A tyrosine on a helix near the C-terminus of Centromere protein S stood out in this binding site, because both helices of a 71-residue minibinder met it. Every structure and outcome described here was computed, and no affinity was measured.

Target sequence: MPQMDDGLHERLKAALWFSVGKIVEEEAIRLNSTATNQFIGALTEMVWHQIENVTMDLESFSRHAGRTTITTDDVLLVTRRNDALHAIIQDYIDQEKAKSRKDEKGKGRTQN

Starting binder: NEKESDIFKKTPKELVEISKEFAKKFAKELGKPDDPEFETLLTSILIAVFYQSEPQMNKKIYEYLKKKENN

Modelled complex:
Amino acid sequence: MPQMDDGLHERLKAALWFSVGKIVEEEAIRLNSTATNQFIGALTEMVWHQIENVTMDLESFSRHAGRTTITTDDVLLVTRRNDALHAIIQDYIDQEKAKSRKDEKGKGRTQN
Amino acid sequence: NEKESDIFKKTPKELVEISKEFAKKFAKELGKPDDPEFETLLTSILIAVFYQSEPQMNKKIYEYLKKKENN
């Protein structure tokens, strides 16, 4: 299996940790409580494992399609059994495509 | 007792915005800052990750904060 550079791996986890911590702290303040760095770290590891699982699927889908690069089509395929999630991601992708076309032509288009 | 399912629940719009924020940070660390296609891909991946992680996160946050409240 390909392995990520250790320095890059740690930087990505740190970025994730910081952002997860921000979300957890906002909820803890609302509940008049606090969260330890250890707890935030545990949540970060859980999310990180999910990133790894999704990425493994994406690599399999791209390889099956004869590609060496992952595309948003692969992400949509990951969500094939979750209509709500699939729709959220499809709408986001369509919005970004329309935005890119507007930057060039001044008119947006969306695809269903 | 409406606690464990709602603490970390995000609307689709909120989920997308959070994922975009994370994607910008990830893109910077991956050496591709300000690359719109790469950021779109990363954001779509993170939407899926956070959506699928949300039930477990809500449960763990609720249990942790409740346990801490009792102490």

That tyrosine, target Y92, lay against V16 and K20 of the binder's first helix and T40, T43 and I47 of its second. The binder's N-terminal loop rested by target I23 and E27. Each trial compared one edit with the parent sequence, meaning the best design up to that point.

The first trial, F8Y, added a hydroxyl to a loop phenylalanine that rested on target I23. The edit was predicted to be neutral, and the parent sequence stayed. The tyrosine lay against target E27 instead, while binder M57 gained target L43, apparently an even exchange.

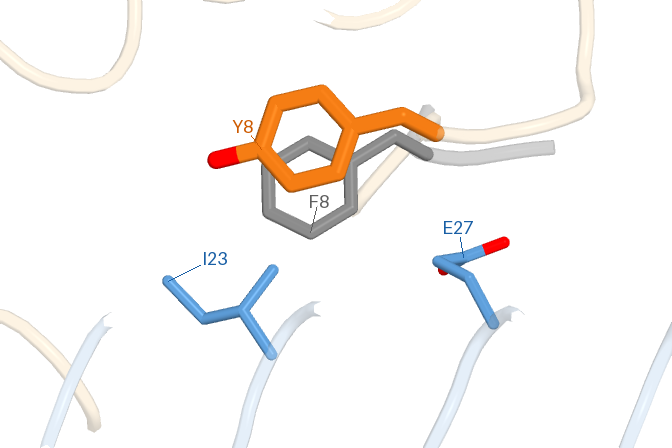
F8Y beside target I23 and E27, with the old side chain gray, the new one orange and target residues blue. In every panel, a dashed line is a polar contact in that particular model; a bond that most other predictions lack is treated as absent in the text.

Next door, I7Y replaced an isoleucine that leaned on target E27. The modelled interface was about as good as before, so the edit was set aside. The ring reached target L31 instead, suggesting that this loop could swap partners at little cost.

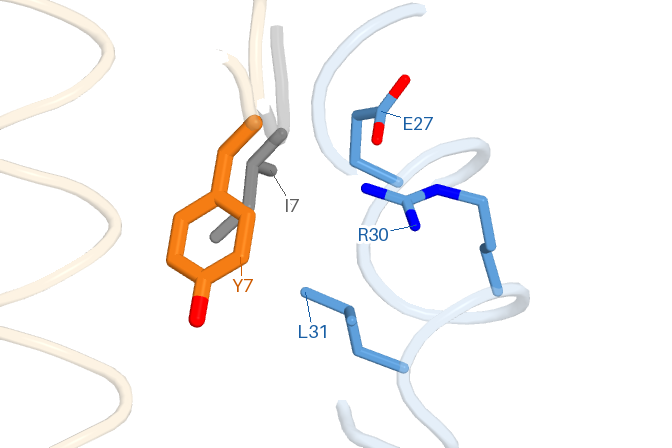
I7Y with target E27, R30 and L31.

K20E reversed the charge of a first-helix lysine lying against target Y92. It was predicted to be harmless but was not kept. Glutamate still met Y92, although near the like charge of target E96. Packing by the side chain's carbon stem may have mattered more than its charge.

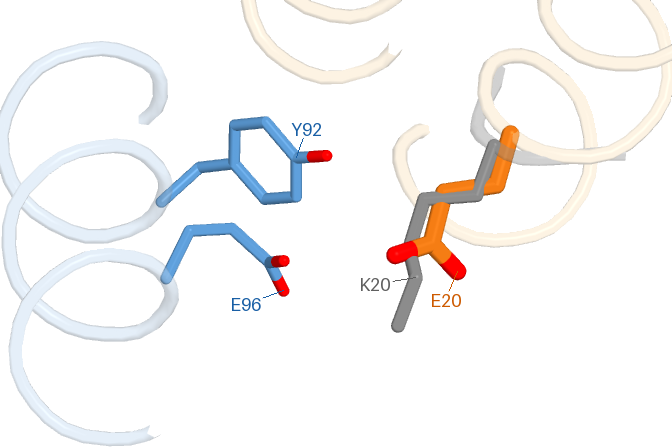
K20E near target Y92 and E96.

In the second helix, Q56M made a glutamine that touched target M46 nonpolar. The predicted effect was negligible, and glutamine stayed. Methionine kept the same partner, while binder M57 gained target L43 and binder F50 lost target L16, changes that may have offset each other.

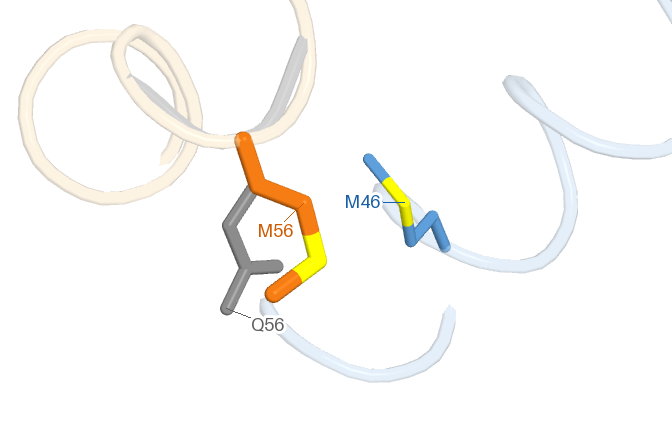
Q56M beside target M46.

L41Y put an aromatic ring in place of a second-helix leucine nestled against target I70, T71 and T72. The modelled interface deteriorated, and the edit was dropped. Tyrosine retained only I70, and binder S44 lost target V75. The larger, rigid side chain probably fitted this junction of loop and helix poorly.

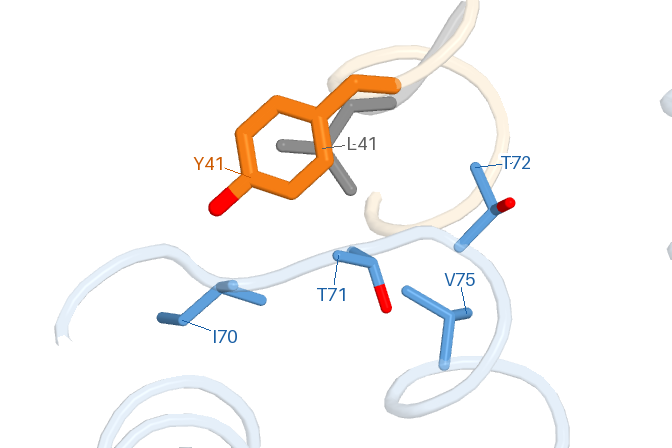
L41Y among target I70, T71, T72 and V75.

T40I removed the hydroxyl from the neighbouring position, where threonine touched target Y92 and E96. This was predicted to be tolerated, without earning a place in the parent sequence. Isoleucine held only E96, so its extra hydrophobic surface seemed to find little use.

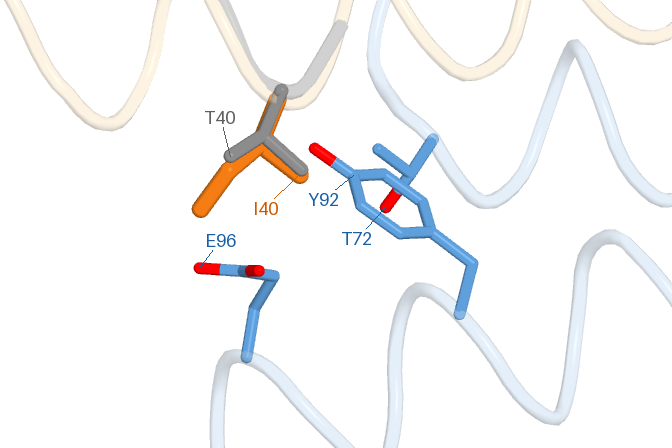
T40I with target T72, Y92 and E96.

T40K gave the same threonine position, against target Y92 and E96, a positive charge. Again the predicted effect was neutral, and threonine remained. Lysine touched both residues but formed no salt bridge with E96, which may explain why complementary charge brought no gain.

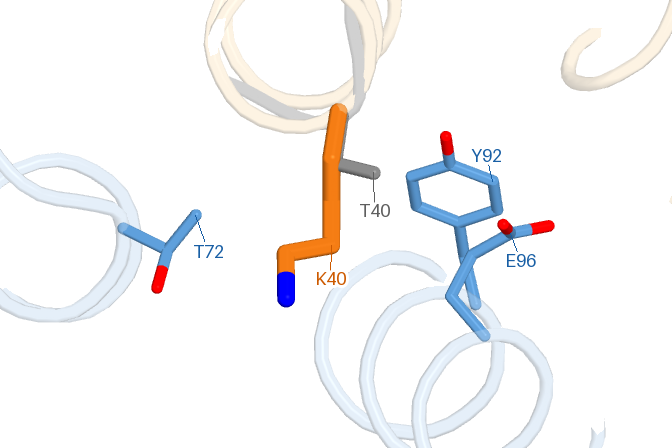
T40K with target T72, Y92 and E96.

Back in the loop, I7V shortened the isoleucine resting on target E27 by one carbon. The modelled interface held level, and the edit was not adopted. Valine only grazed E27, implying that close packing there contributed little.

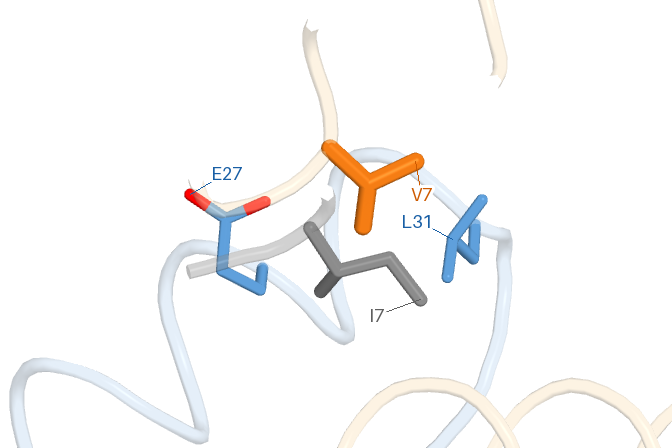
I7V near target E27 and L31.

K68L replaced a lysine at the end of the second helix that hydrogen-bonded to the backbone and side chain of target T34. The edit was predicted to be harmless, though lysine stayed. Leucine lost those bonds and merely brushed target S33 and T34. Competition from water may make such peripheral bonds worth little.

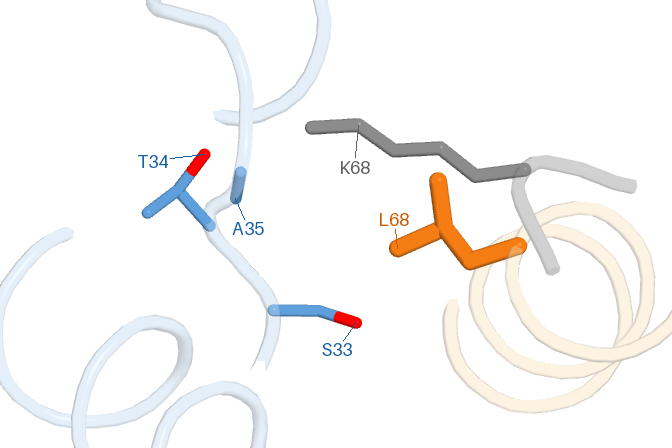
K68L beside target S33, T34 and A35.

Midway along the second helix, V49Y enlarged a valine seated against target Q50, I51 and V54. The predicted effect was strongly negative, and the edit was rejected. Tyrosine met target V47 and Q50 but left I51 and V54. Binder Q52 lost its hydrogen bond to target Q50, and binder F8 and Q56 lost their packing, although binder M57 and I61 found new partners. Such widespread changes suggested that the ring could not fit without shifting the binder.

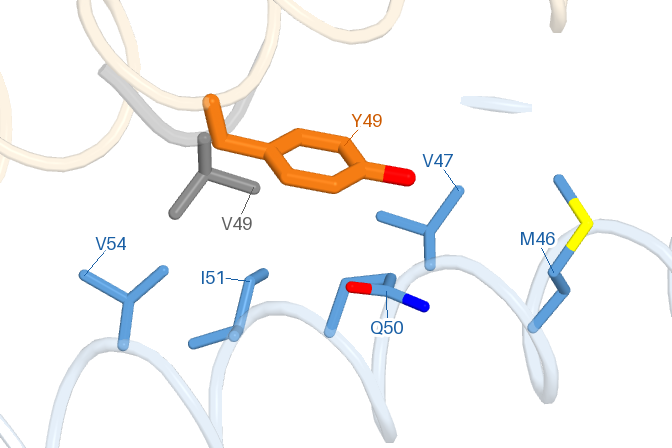
V49Y among target M46, V47, Q50, I51 and V54.

K60E reversed the charge of a second-helix lysine lying across target L43 and M46. It was predicted to be neutral and was left out. Glutamate kept only L43, and binder F50 lost target L16. A positive charge seemed unnecessary beside this nonpolar patch.

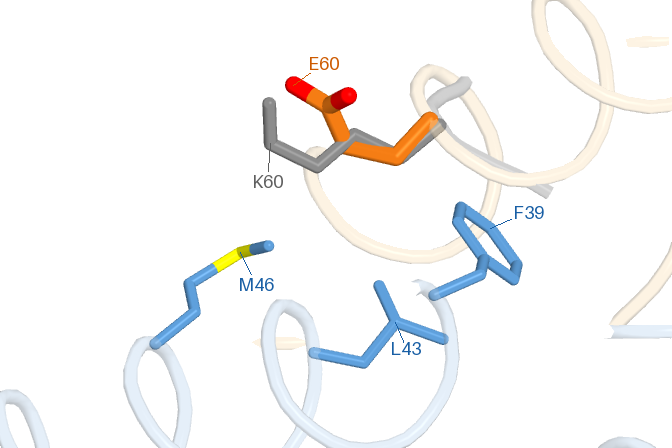
K60E with target F39, L43 and M46.

In the first helix, V16M lengthened a valine that sat against target Y92. The edit was predicted to be deleterious, so valine remained. Methionine still touched Y92, and the contacts did not explain the decline. One possibility was the cost of accommodating a longer, more flexible chain.

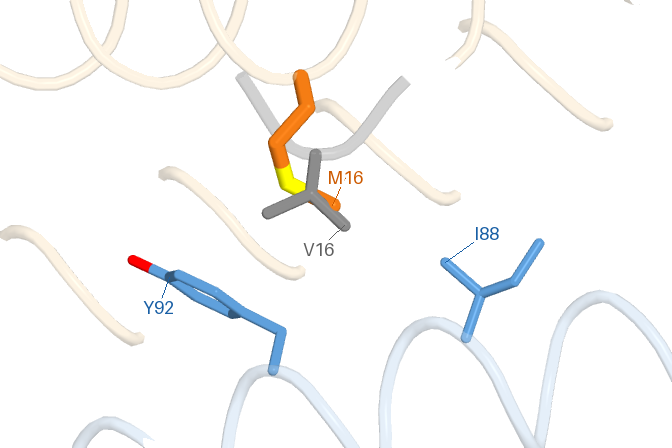
V16M near target I88 and Y92.

E2I replaced a glutamate near the start of the loop that had no lasting contact with the target. The modelled interface improved, and this variant became the parent sequence. Isoleucine settled against target L31, while binder L65 left that leucine and binder F8 moved from target I23 to R30. A nonpolar side chain plausibly gave the loop an anchor that glutamate could not.

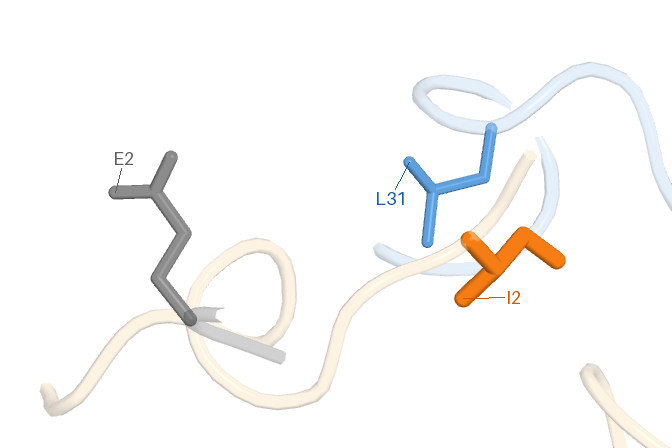
E2I beside target L31, with the old binder laid onto the new pose.

On that background, K60R kept the charge of the lysine spanning target L43 and M46 but broadened its tip. The predicted effect was negligible, and the edit was not retained. Arginine reached target F39 as well. Together with K60E, this suggested a position fairly indifferent to charge and reach.

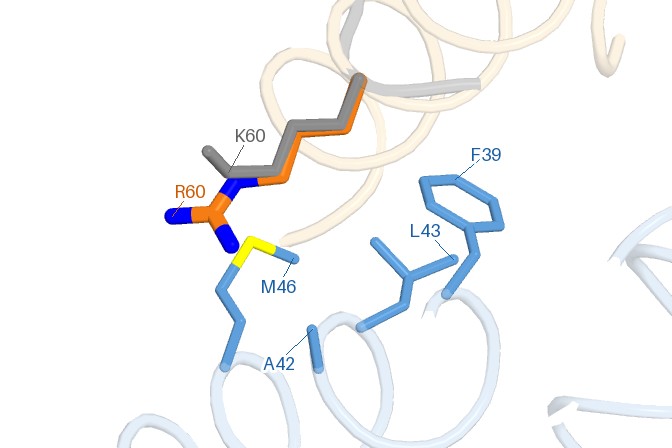
K60R with target F39, A42, L43 and M46.

F8K exchanged the loop phenylalanine, now resting on target R30, for lysine. It was predicted to be beneficial and joined E2I in the parent sequence. The lysine only skimmed target E27 and R30, but binder K10 came to lie on target I23. Since tyrosine had been neutral earlier, giving up the ring may have let the loop settle better, though the two edits were tried on different backgrounds.

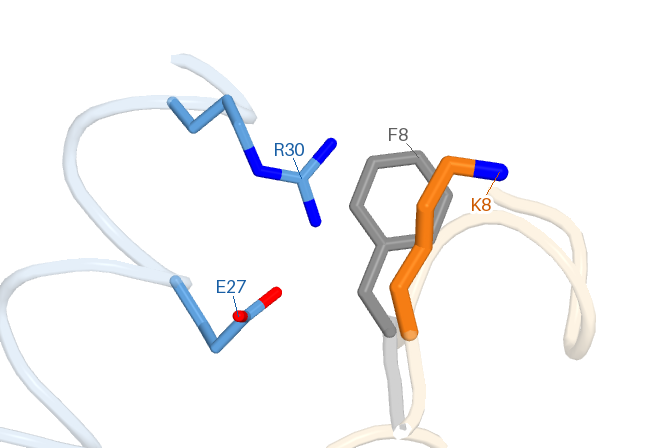
F8K near target E27 and R30.

F50Y added a hydroxyl to a second-helix phenylalanine touching target L16. The modelled interface neither improved nor deteriorated, and phenylalanine stayed. Tyrosine hydrogen-bonded to target S19 and met target I23, but binder K10 lost I23 and binder M57 lost target M46 and V47. The losses probably cancelled the gains.

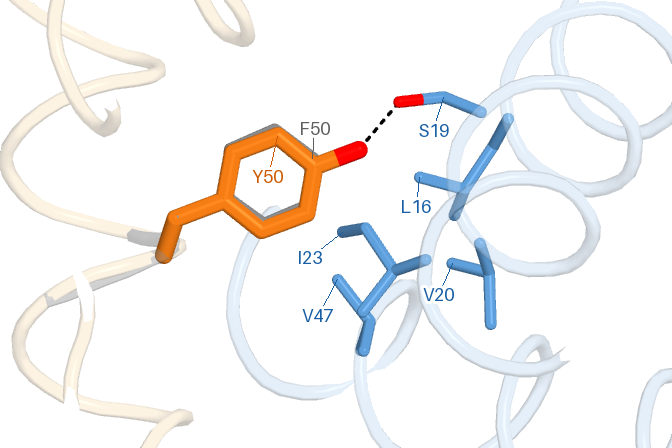
F50Y among target L16, S19, V20, I23 and V47.

I7N put a polar amide in place of the loop isoleucine, which by then only brushed target E27, R30 and L31. The edit was predicted to be damaging and was discarded. Asparagine lightly touched E27 alone, and binder D6 lost its backbone hydrogen bond to target R30. Valine and tyrosine had been tolerated in the starting binder, so some nonpolar bulk here may have helped shape the loop.

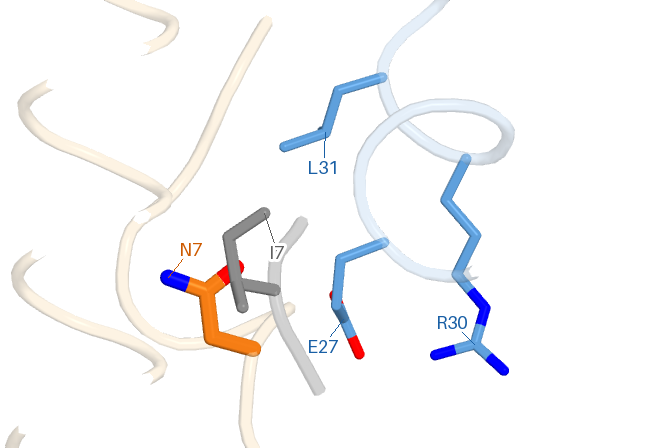
I7N with target E27, R30 and L31.

I18F placed a ring where a first-helix isoleucine lay on target I23. It was predicted to be neutral, leaving the parent sequence unchanged. Phenylalanine covered target S19 and I23, and binder K8 settled on target R30, but binder M57 lost target M46 and V47. Local gains again seemed to be paid for elsewhere.

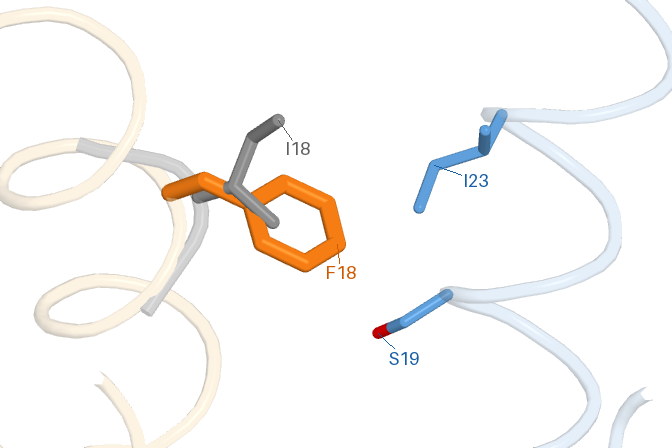
I18F beside target S19 and I23.

The best design overall carried E2I and F8K, and its modelled interface was much better than that of the starting binder and was predicted with confidence.

Final binder: NIKESDIKKKTPKELVEISKEFAKKFAKELGKPDDPEFETLLTSILIAVFYQSEPQMNKKIYEYLKKKENN

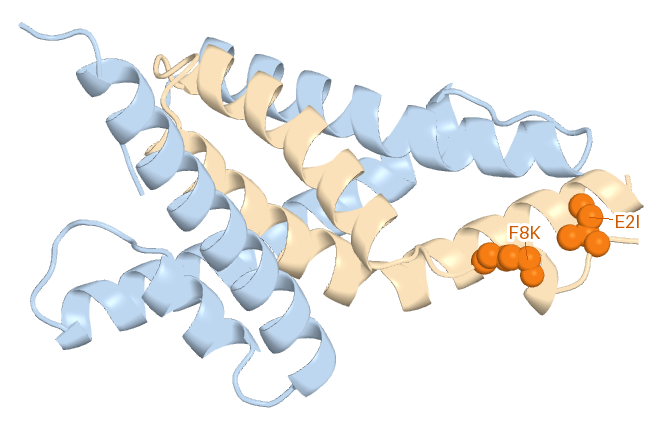
The final complex, with the target pale blue, the binder pale orange and the side chains that differ from the start as orange spheres.

For this target, the predictions favored a largely hydrophobic face with closely fitted aliphatic side chains: binder V49 against target Q50, I51 and V54, binder L41 against target I70 to T72, and binder V16 against target Y92. The larger replacements tried at these positions were the ones to avoid, above all tyrosine at 49. Binder F22, F26, Y51 and Y64 supplied aromatic packing, binder T43 hydrogen-bonded to target Y92, and binder E21 and E29 formed salt bridges with target K22 and R11, although no trial tested these residues.

In the binder's loop, the predictions favored isoleucine at position 2 to meet target L31, lysine over phenylalanine at 8, and nonpolar bulk rather than asparagine at 7. Binder positions 18, 20, 40, 50, 56, 60 and 68 accepted the edits tried without predicted gain, even when an edit added a contact.